The target was a bacterial DUF2147 domain-containing protein.

Target sequence: MKTVLTSAAIFLLISFTVADQLTGRWESKRSEKGNVTGVVFKSDTSFEAYINKKPFVSGQYTYRDNIFSFVDNGCEGKRGVYKIVFFSNNDSLRFEPVTDSCDQRRGGMSRLVLGRVK

Starting minibinder sequence: NDFSEKERSIVKALQLYYVYNQGASVSFGLSIEKTKEYIKLLERMIKRGDDDFKDIYKQILEALKEELKALEAAAQ

In silico complex, binder last:
Amino acid sequence: MKTVLTSAAIFLLISFTVADQLTGRWESKRSEKGNVTGVVFKSDTSFEAYINKKPFVSGQYTYRDNIFSFVDNGCEGKRGVYKIVFFSNNDSLRFEPVTDSCDQRRGGMSRLVLGRVK
Amino acid sequence: NDFSEKERSIVKALQLYYVYNQGASVSFGLSIEKTKEYIKLLERMIKRGDDDFKDIYKQILEALKEELKALEAAAQ
């Protein structure tokens, strides 16, 4: 249904309805050092992050009203809370910190840009 | 054997931070003391690790050392 894409432009005004938009696979561009980072957000509210196709971190999340709250097996179990901002016709996302006392993670998450992978 | 769960948790957080920043010269947001601590931890992980992520650990180690130099220069 190709007309859906024109609705996608209007869609920015109605992003309220894409609660499931996060579920799926997302990847960074390849870095200068050749690394690709990715994450799979699963419908059971778990996620798995990977580097160069090798999983290294997993955790649990909630996602509501563009607020992404999660814990993983890093950062001593500290919860991170971020606003997800979609852009580029919702095919890209970034994270804005709301609360995260894990300094290493907060710095990284604040700079991360991911693109949707089919 | 050679690493506590807390130490492994720190390494995972550094991996997440580093790879999500796409590797370049970025601040880790750490104090000088924590930066030195994590450098030593990664050196141990590289030396004793038979790990699929050794090349990533070396990249993080290089980035932490660069940041330490910048932090120490800024503190003078």
């Amino acid at each position: 249904m190709k007309t859906v894409l024109t609705s996608a432009a209007i869609f920015l005004l109605i992003s309220f309805t894409v609660a499931d938009q996060l579920t799926g696979r997302w990847e960074s561009k390849r870095s200068e050092k050749g690394n690709v980072t990715g994450v799979v957000f699963k419908s059971d509210t778990s996620f798995e992050a990977y580097i160069n196709k090798k999983p290294f971190v997993s955790g649990q999340y909630t996602y509501r009203d563009n607020i992404f709250s999660f814990v993983d097996n890093g950062c001593e179990g500290k919860r991170g809370v971020y606003k997800i901002v979609f852009f580029s016709n919702n095919d890209s996302l970034r994270f804005e910190p709301v609360t995260d006392s894990c300094d290493q993670r907060r710095g990284g998450m604040s700079r991360l840009v991911l693109g949707r992978v089919k | 054997n050679d690493f506590s769960e807390k130490e492994r948790s720190i390494v995972k957080a550094l991996q997440l931070y580093y790879v999500y920043n796409q590797g370049a010269s970025v601040s880790f947001g750490l104090s000088i003391e924590k930066t030195k601590e994590y450098i030593k931890l990664l050196e141990r992980m590289i030396k004793r690790g038979d790990d699929d992520f050794k090349d990533i650990y070396k990249q993080i180690l290089e980035a932490l050392k660069e940041e330490l130099k910048a932090l120490e220069a800024a503190a003078q």

Nothing was measured experimentally; all structures and binding effects were computational predictions.

In the first trial, the binder bearing I10N+F53Y was predicted to hold the target about as well as the starting design, which remained the incumbent. Position 10, in the binder's first helix, made no lasting contact with either side chain. In a binder loop, F53 had rested against target K54 and F56, and tyrosine kept the F56 contact while exchanging that with K54 for a hydrogen bond to the backbone of target P55. Retaining an aromatic ring may have made this replacement tolerable.

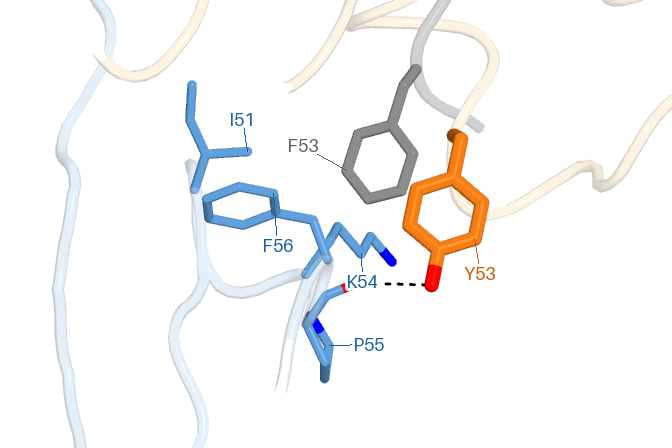
Binder replacement F53Y, with the old side chain in gray, the new one in orange, and target I51, K54, P55 and F56 in blue. These views use one predicted model apiece and draw its polar contacts as dashes; the discussion ignores those that don't recur across predictions.

The F53L+Q59T replacements compromised predicted affinity and were set aside. They removed both the ring that lay against target K54 and F56 and the third-helix glutamine that touched target K33 and hydrogen-bonded to N35. The variant could not be placed reliably on the target, so its new contacts were unknown, and neither replacement could be blamed alone.

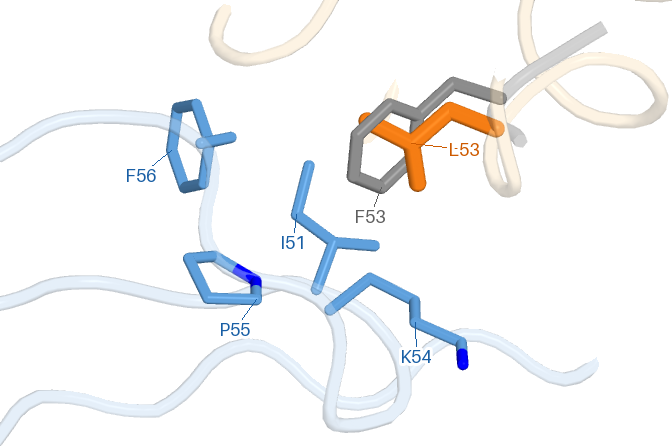
Binder replacement F53L with target I51, K54, P55 and F56.

For Y20M, computed affinity improved, and the variant became the incumbent. In the first helix, tyrosine had contacted target T37, G108, M109 and L112, and methionine kept all but T37. A flexible, nonpolar side chain may have suited this largely hydrophobic patch better than one ending in a hydroxyl, which is costly to bury. The gain came even though binder S9 lost its hydrogen bond to the backbone of target C75, and binder K12 and V26 parted from target N73 and R111, respectively.

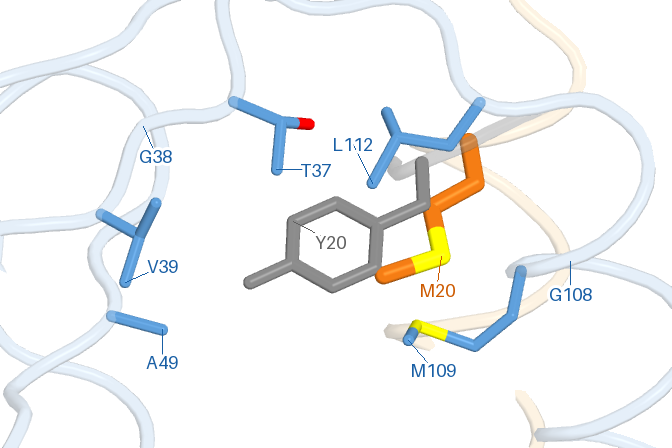
Binder replacement Y20M among target residues including T37, G108, M109 and L112.

The F28V variant was predicted to bind less tightly than the incumbent. The backbone of this binder loop residue had formed a hydrogen bond with target Q104, whereas valine lay against target D103 and Q104 without that bond. Its branching close to the main chain may have changed how the loop sat, so that a side-chain replacement cost a backbone interaction.

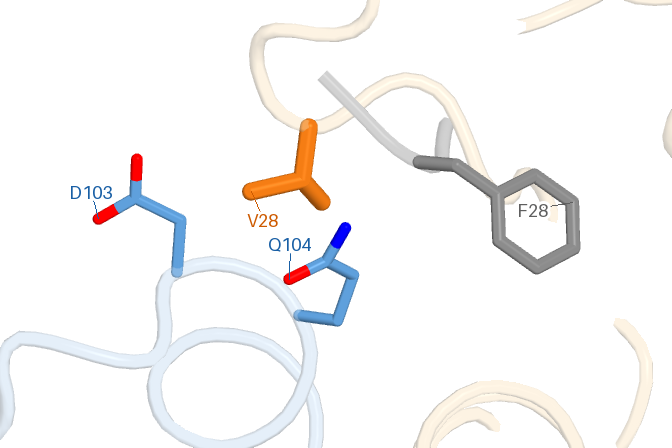
Binder replacement F28V near target D103 and Q104, with the old binder superimposed on the new pose.

With Y17R, the binder was a stronger predicted hit than the incumbent and took its place. This first-helix tyrosine had lain against Q104 and G107 in a target helix. Arginine kept both contacts and added a hydrogen bond to Q104, while binder F28 came against target Q104 and binder F53 against target I51. A long chain with a positively charged tip plausibly suited this polar surface, close to the acidic target D103, although no salt bridge appeared.

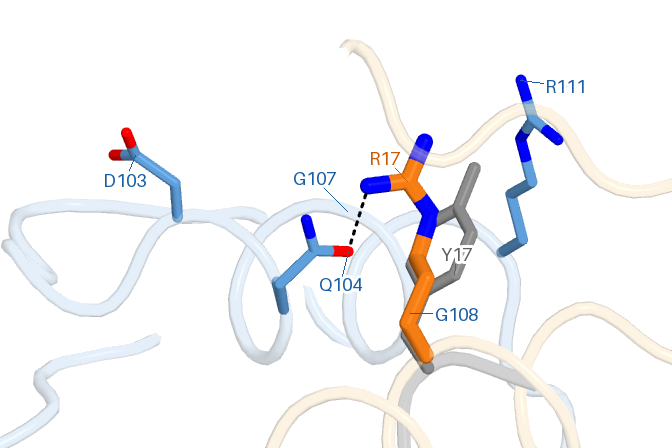
Binder replacement Y17R with target D103, Q104, G107, G108 and R111.

Introduced into the incumbent, K12A loosened modelled binding. The first-helix lysine had leaned on target F56 and hydrogen-bonded to its backbone, but alanine only grazed target F56, V57 and G74. Target I51 also gained binder Q15 as a neighbour and lost binder F53. Alanine was probably too short to replace either the hydrocarbon stem of lysine or its hydrogen-bonding amine.

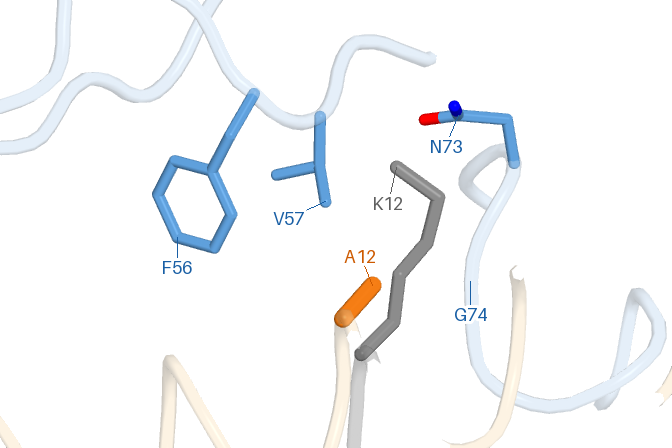
Binder replacement K12A beside target F56, V57, N73 and G74.

The binder bearing R17K was expected to hold the target about as well as the incumbent, which kept its arginine. Lysine preserved the contacts with target Q104 and G107 but not the hydrogen bond to Q104, and binder K12 gained a bond to the backbone of target N73. Length and positive charge, which lysine and arginine share, thus seemed more important than that particular bond to Q104.

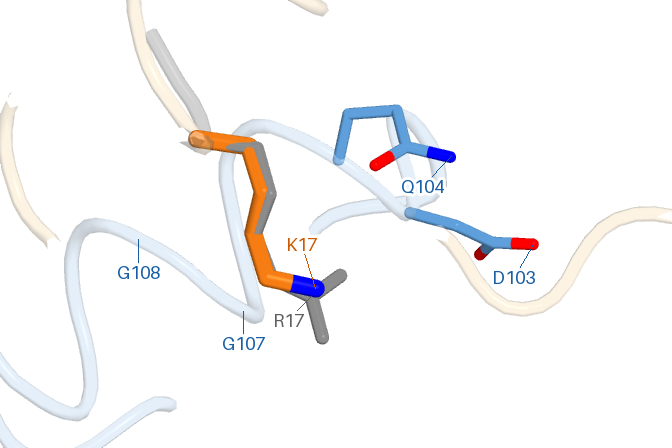
Binder replacement R17K with target D103, Q104, G107 and G108.

The R17Q replacement lowered predicted affinity. Glutamine still touched target Q104, but neither hydrogen-bonded to it nor reached G107. Binder F28 also lost both its backbone bond and its packing with Q104, and binder F53 left target I51. A shorter, neutral side chain apparently could not support the surrounding interface, despite being polar.

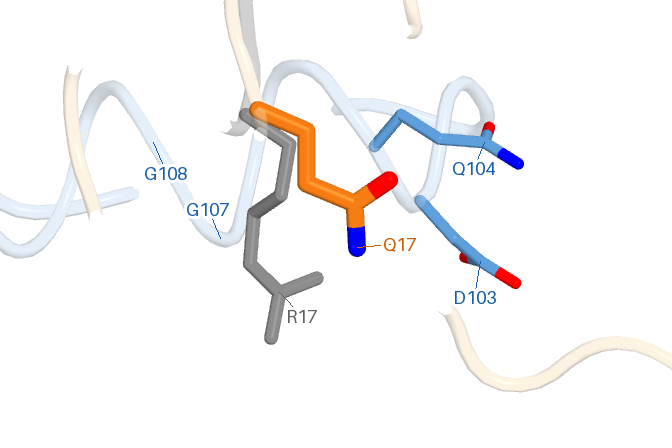
Binder replacement R17Q with target D103, Q104, G107 and G108.

For R17H, computed affinity fell below that of the incumbent. Where arginine had engaged target Q104 and G107, histidine merely brushed Q104, and binder F28 and F53 suffered the same losses as with glutamine. Histidine is compact and mostly uncharged at neutral pH, so the result strengthened the inference that this position favored reach combined with positive charge.

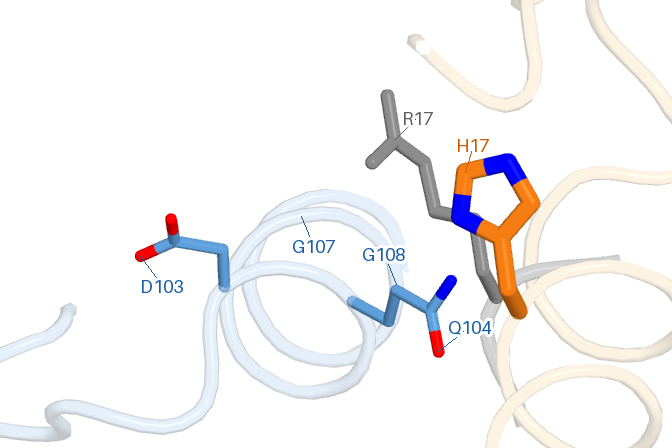
Binder replacement R17H with target D103, Q104, G107 and G108.

The M20F variant was predicted to bind about as tightly as the incumbent, and methionine was retained. Phenylalanine kept the contacts with target G108, M109 and L112 and added T37. Elsewhere, binder L16 reached target V57 and the backbone of binder V19 hydrogen-bonded to target T37, while binder K12 no longer leaned on target F56. Since the patch accepted a ring, the earlier disadvantage of tyrosine more likely arose from its hydroxyl than from its bulk.

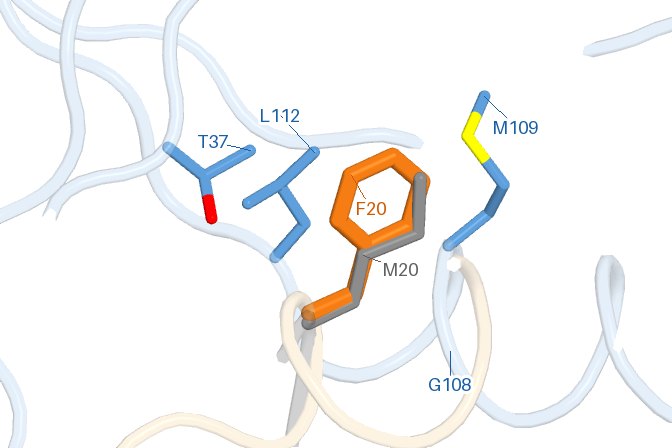
Binder replacement M20F among target T37, G108, M109 and L112.

With L14Y+A24N, the binder was a weaker predicted hit than the incumbent. In the first helix, tyrosine settled against target Q104, which leucine had only skimmed. Binder loop position 24 stayed peripheral, grazing target E32 as alanine and both E32 and K33 as asparagine. Binder K6, Q15 and L16 gained contacts with target E76, I51 and M109, respectively, while binder A13, M20 and I56 lost theirs with target Q104, M109 and I51. This rearrangement may have been a poor exchange, but the effects of the two replacements could not be separated.

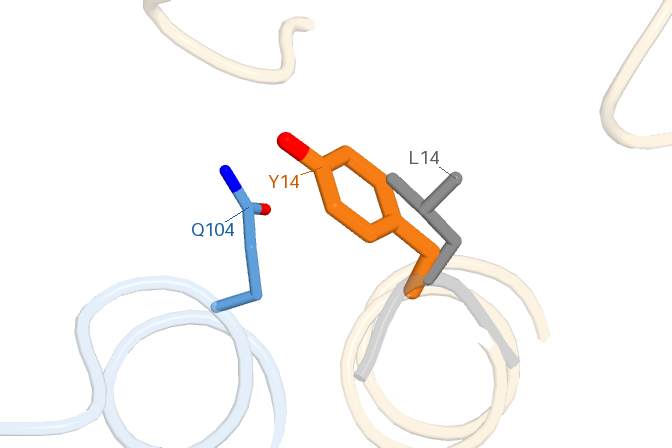
Binder replacement L14Y beside target Q104.

Engineered into the incumbent, L16F+R17V greatly loosened modelled binding. In the first helix, leucine had contacted target F56 and R105, and phenylalanine extended this to V57, D72 and C75. Valine still touched target Q104 but lacked arginine's hydrogen bond and its contact with G107. Binder V19 gained interactions with target T37 and F56, whereas binder K12 stopped leaning on F56 and binder A13 and F28 on Q104. Shortening position 17 probably contributed, as in earlier trials, and the rigid ring may have added strain. Broader contact at one position did not ensure a better design.

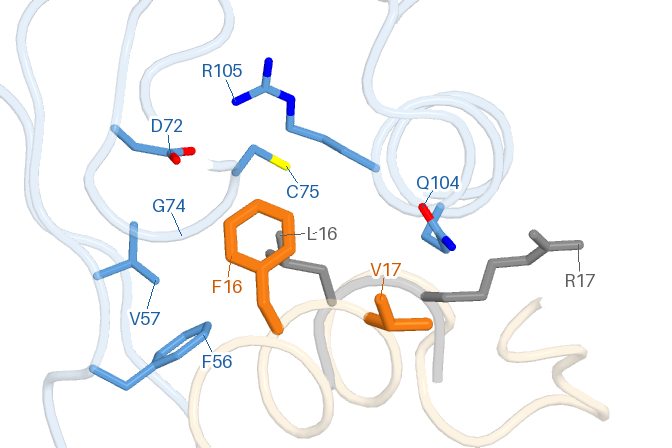
Binder replacements L16F+R17V with target residues including F56, V57, D72, C75, Q104 and R105.

The binder bearing E62S was predicted to hold the target about as well as the incumbent, which stayed unchanged. The third-helix glutamate had formed a salt bridge with target K33, and serine had no persistent partner. That ion pair seemed to contribute little, as often happens when water competes for charged groups.

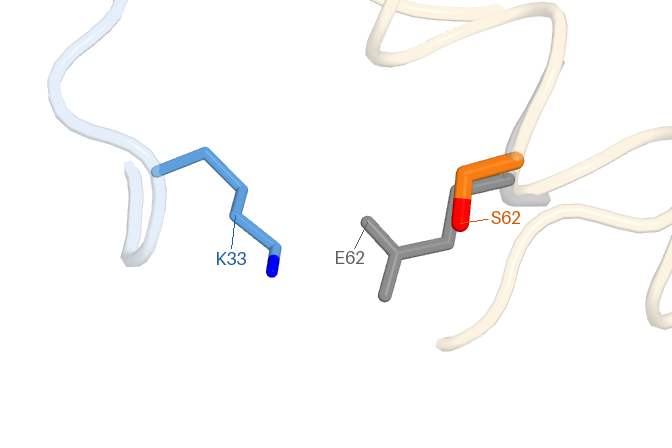
Binder replacement E62S near target K33.

The F53G replacement severely compromised predicted affinity. Phenylalanine had nestled against target I51, K54 and F56, whereas glycine maintained no contact, and binder I56 also lost its hold on I51. The ring probably anchored the binder loop on these target strand residues, and the flexibility of glycine may have compounded its removal.

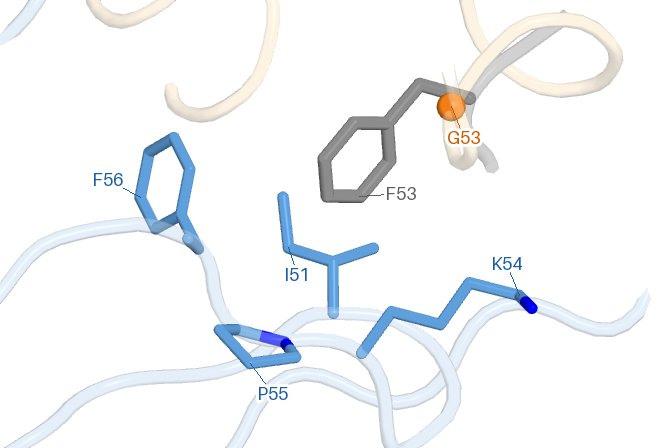
Binder replacement F53G with target I51, K54, P55 and F56.

For F53I, computed affinity was far below that of the incumbent. Isoleucine sustained none of the contacts with target I51, K54 and F56, and binder I56 again separated from I51. Hydrophobicity alone therefore seemed insufficient. The site appeared to need the reach and flat face of an aromatic ring, in keeping with the tolerated tyrosine variant and the poorer leucine variant, although each of those carried a second replacement.

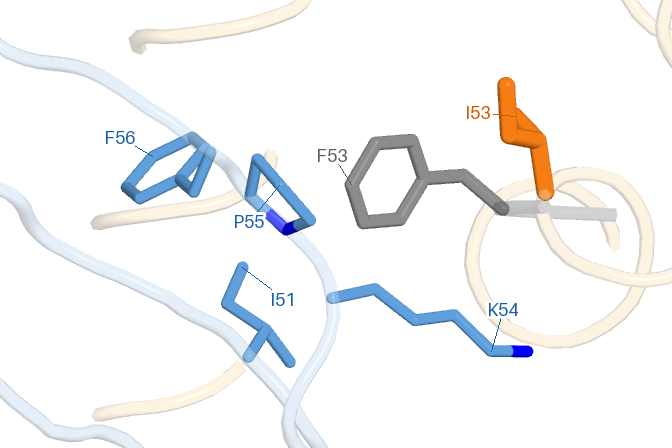
Binder replacement F53I with target I51, K54, P55 and F56.

The L16M+K54I variant was predicted to bind far more tightly than the incumbent and succeeded it. Methionine kept leucine's contacts with target F56 and R105 and added V57 and C75. Binder K12 gained a hydrogen bond to the backbone of target N73, and binder F53 reached target P55. The binder's own position 54, in the third helix, had no stable contact with the target before or after. Unbranched methionine may have fitted a space that leucine underfilled and phenylalanine filled awkwardly, but an indirect contribution from K54I could not be excluded.

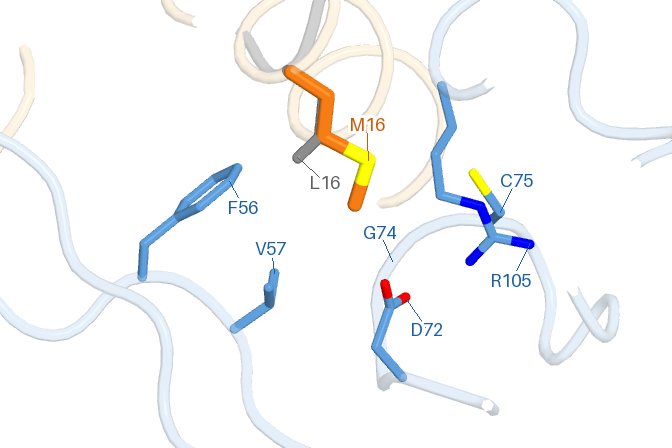
Binder replacement L16M with target F56, V57, D72, G74, C75 and R105.

With A24W+F53V, the binder was a far weaker predicted hit than the incumbent. Tryptophan gave binder loop position 24 a contact with target E32 that alanine had lacked. Valine, however, gave up the contacts with target I51, K54, P55 and F56, and binder K12 lost its bond to the backbone of target N73. Given the single replacements at position 53, loss of the ring was the likelier cause, though the effect of tryptophan was not isolated.

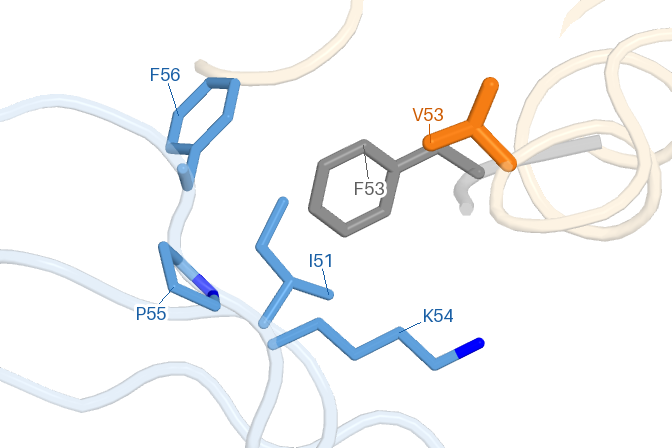
Binder replacement F53V with target I51, K54, P55 and F56.

The best design of the series carried L16M+R17 in place of the starting L16 and Y17, together with Y20M and K54I, making its full set of replacements L16M+Y17R+Y20M+K54I. It was predicted to bind far better than the starting design, and its interface was modelled with confidence.

Final minibinder sequence: NDFSEKERSIVKALQMRYVMNQGASVSFGLSIEKTKEYIKLLERMIKRGDDDFIDIYKQILEALKEELKALEAAAQ

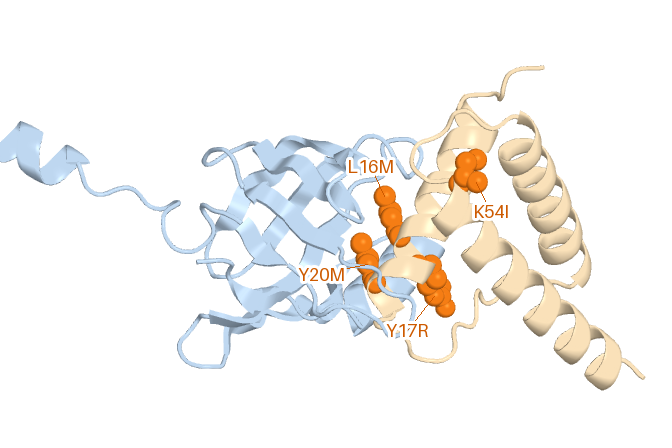
The whole final complex, with the target in pale blue, the binder in pale orange and the side chains that differ from the start as orange spheres.

Taken together, the predictions favored a binder whose first helix carried much of the interface, supported by an aromatic loop residue at position 53 against target I51, K54, P55 and F56. Phenylalanine served there, and tyrosine appeared acceptable. Along the helix, they favored lysine at position 12 to reach the target backbone, a long, positively charged arginine or lysine at 17 beside target Q104 and G107, and nonpolar methionine or phenylalanine at 20 against target G108, M109 and L112. Flexible methionine at 16, among target F56, V57, C75 and R105, was favored in combination with isoleucine at binder position 54. Binder F28, whose backbone bonded to target Q104, was worth keeping, whereas the salt bridge from binder E62 was dispensable.

The predictions weighed heavily against glycine or branched aliphatic residues at binder position 53. They also disfavored alanine at 12, neutral or shorter side chains at 17, tyrosine at 20 and valine at 28, along with the combinations L14Y+A24N and L16F+R17V, in which new contacts came at the expense of existing ones.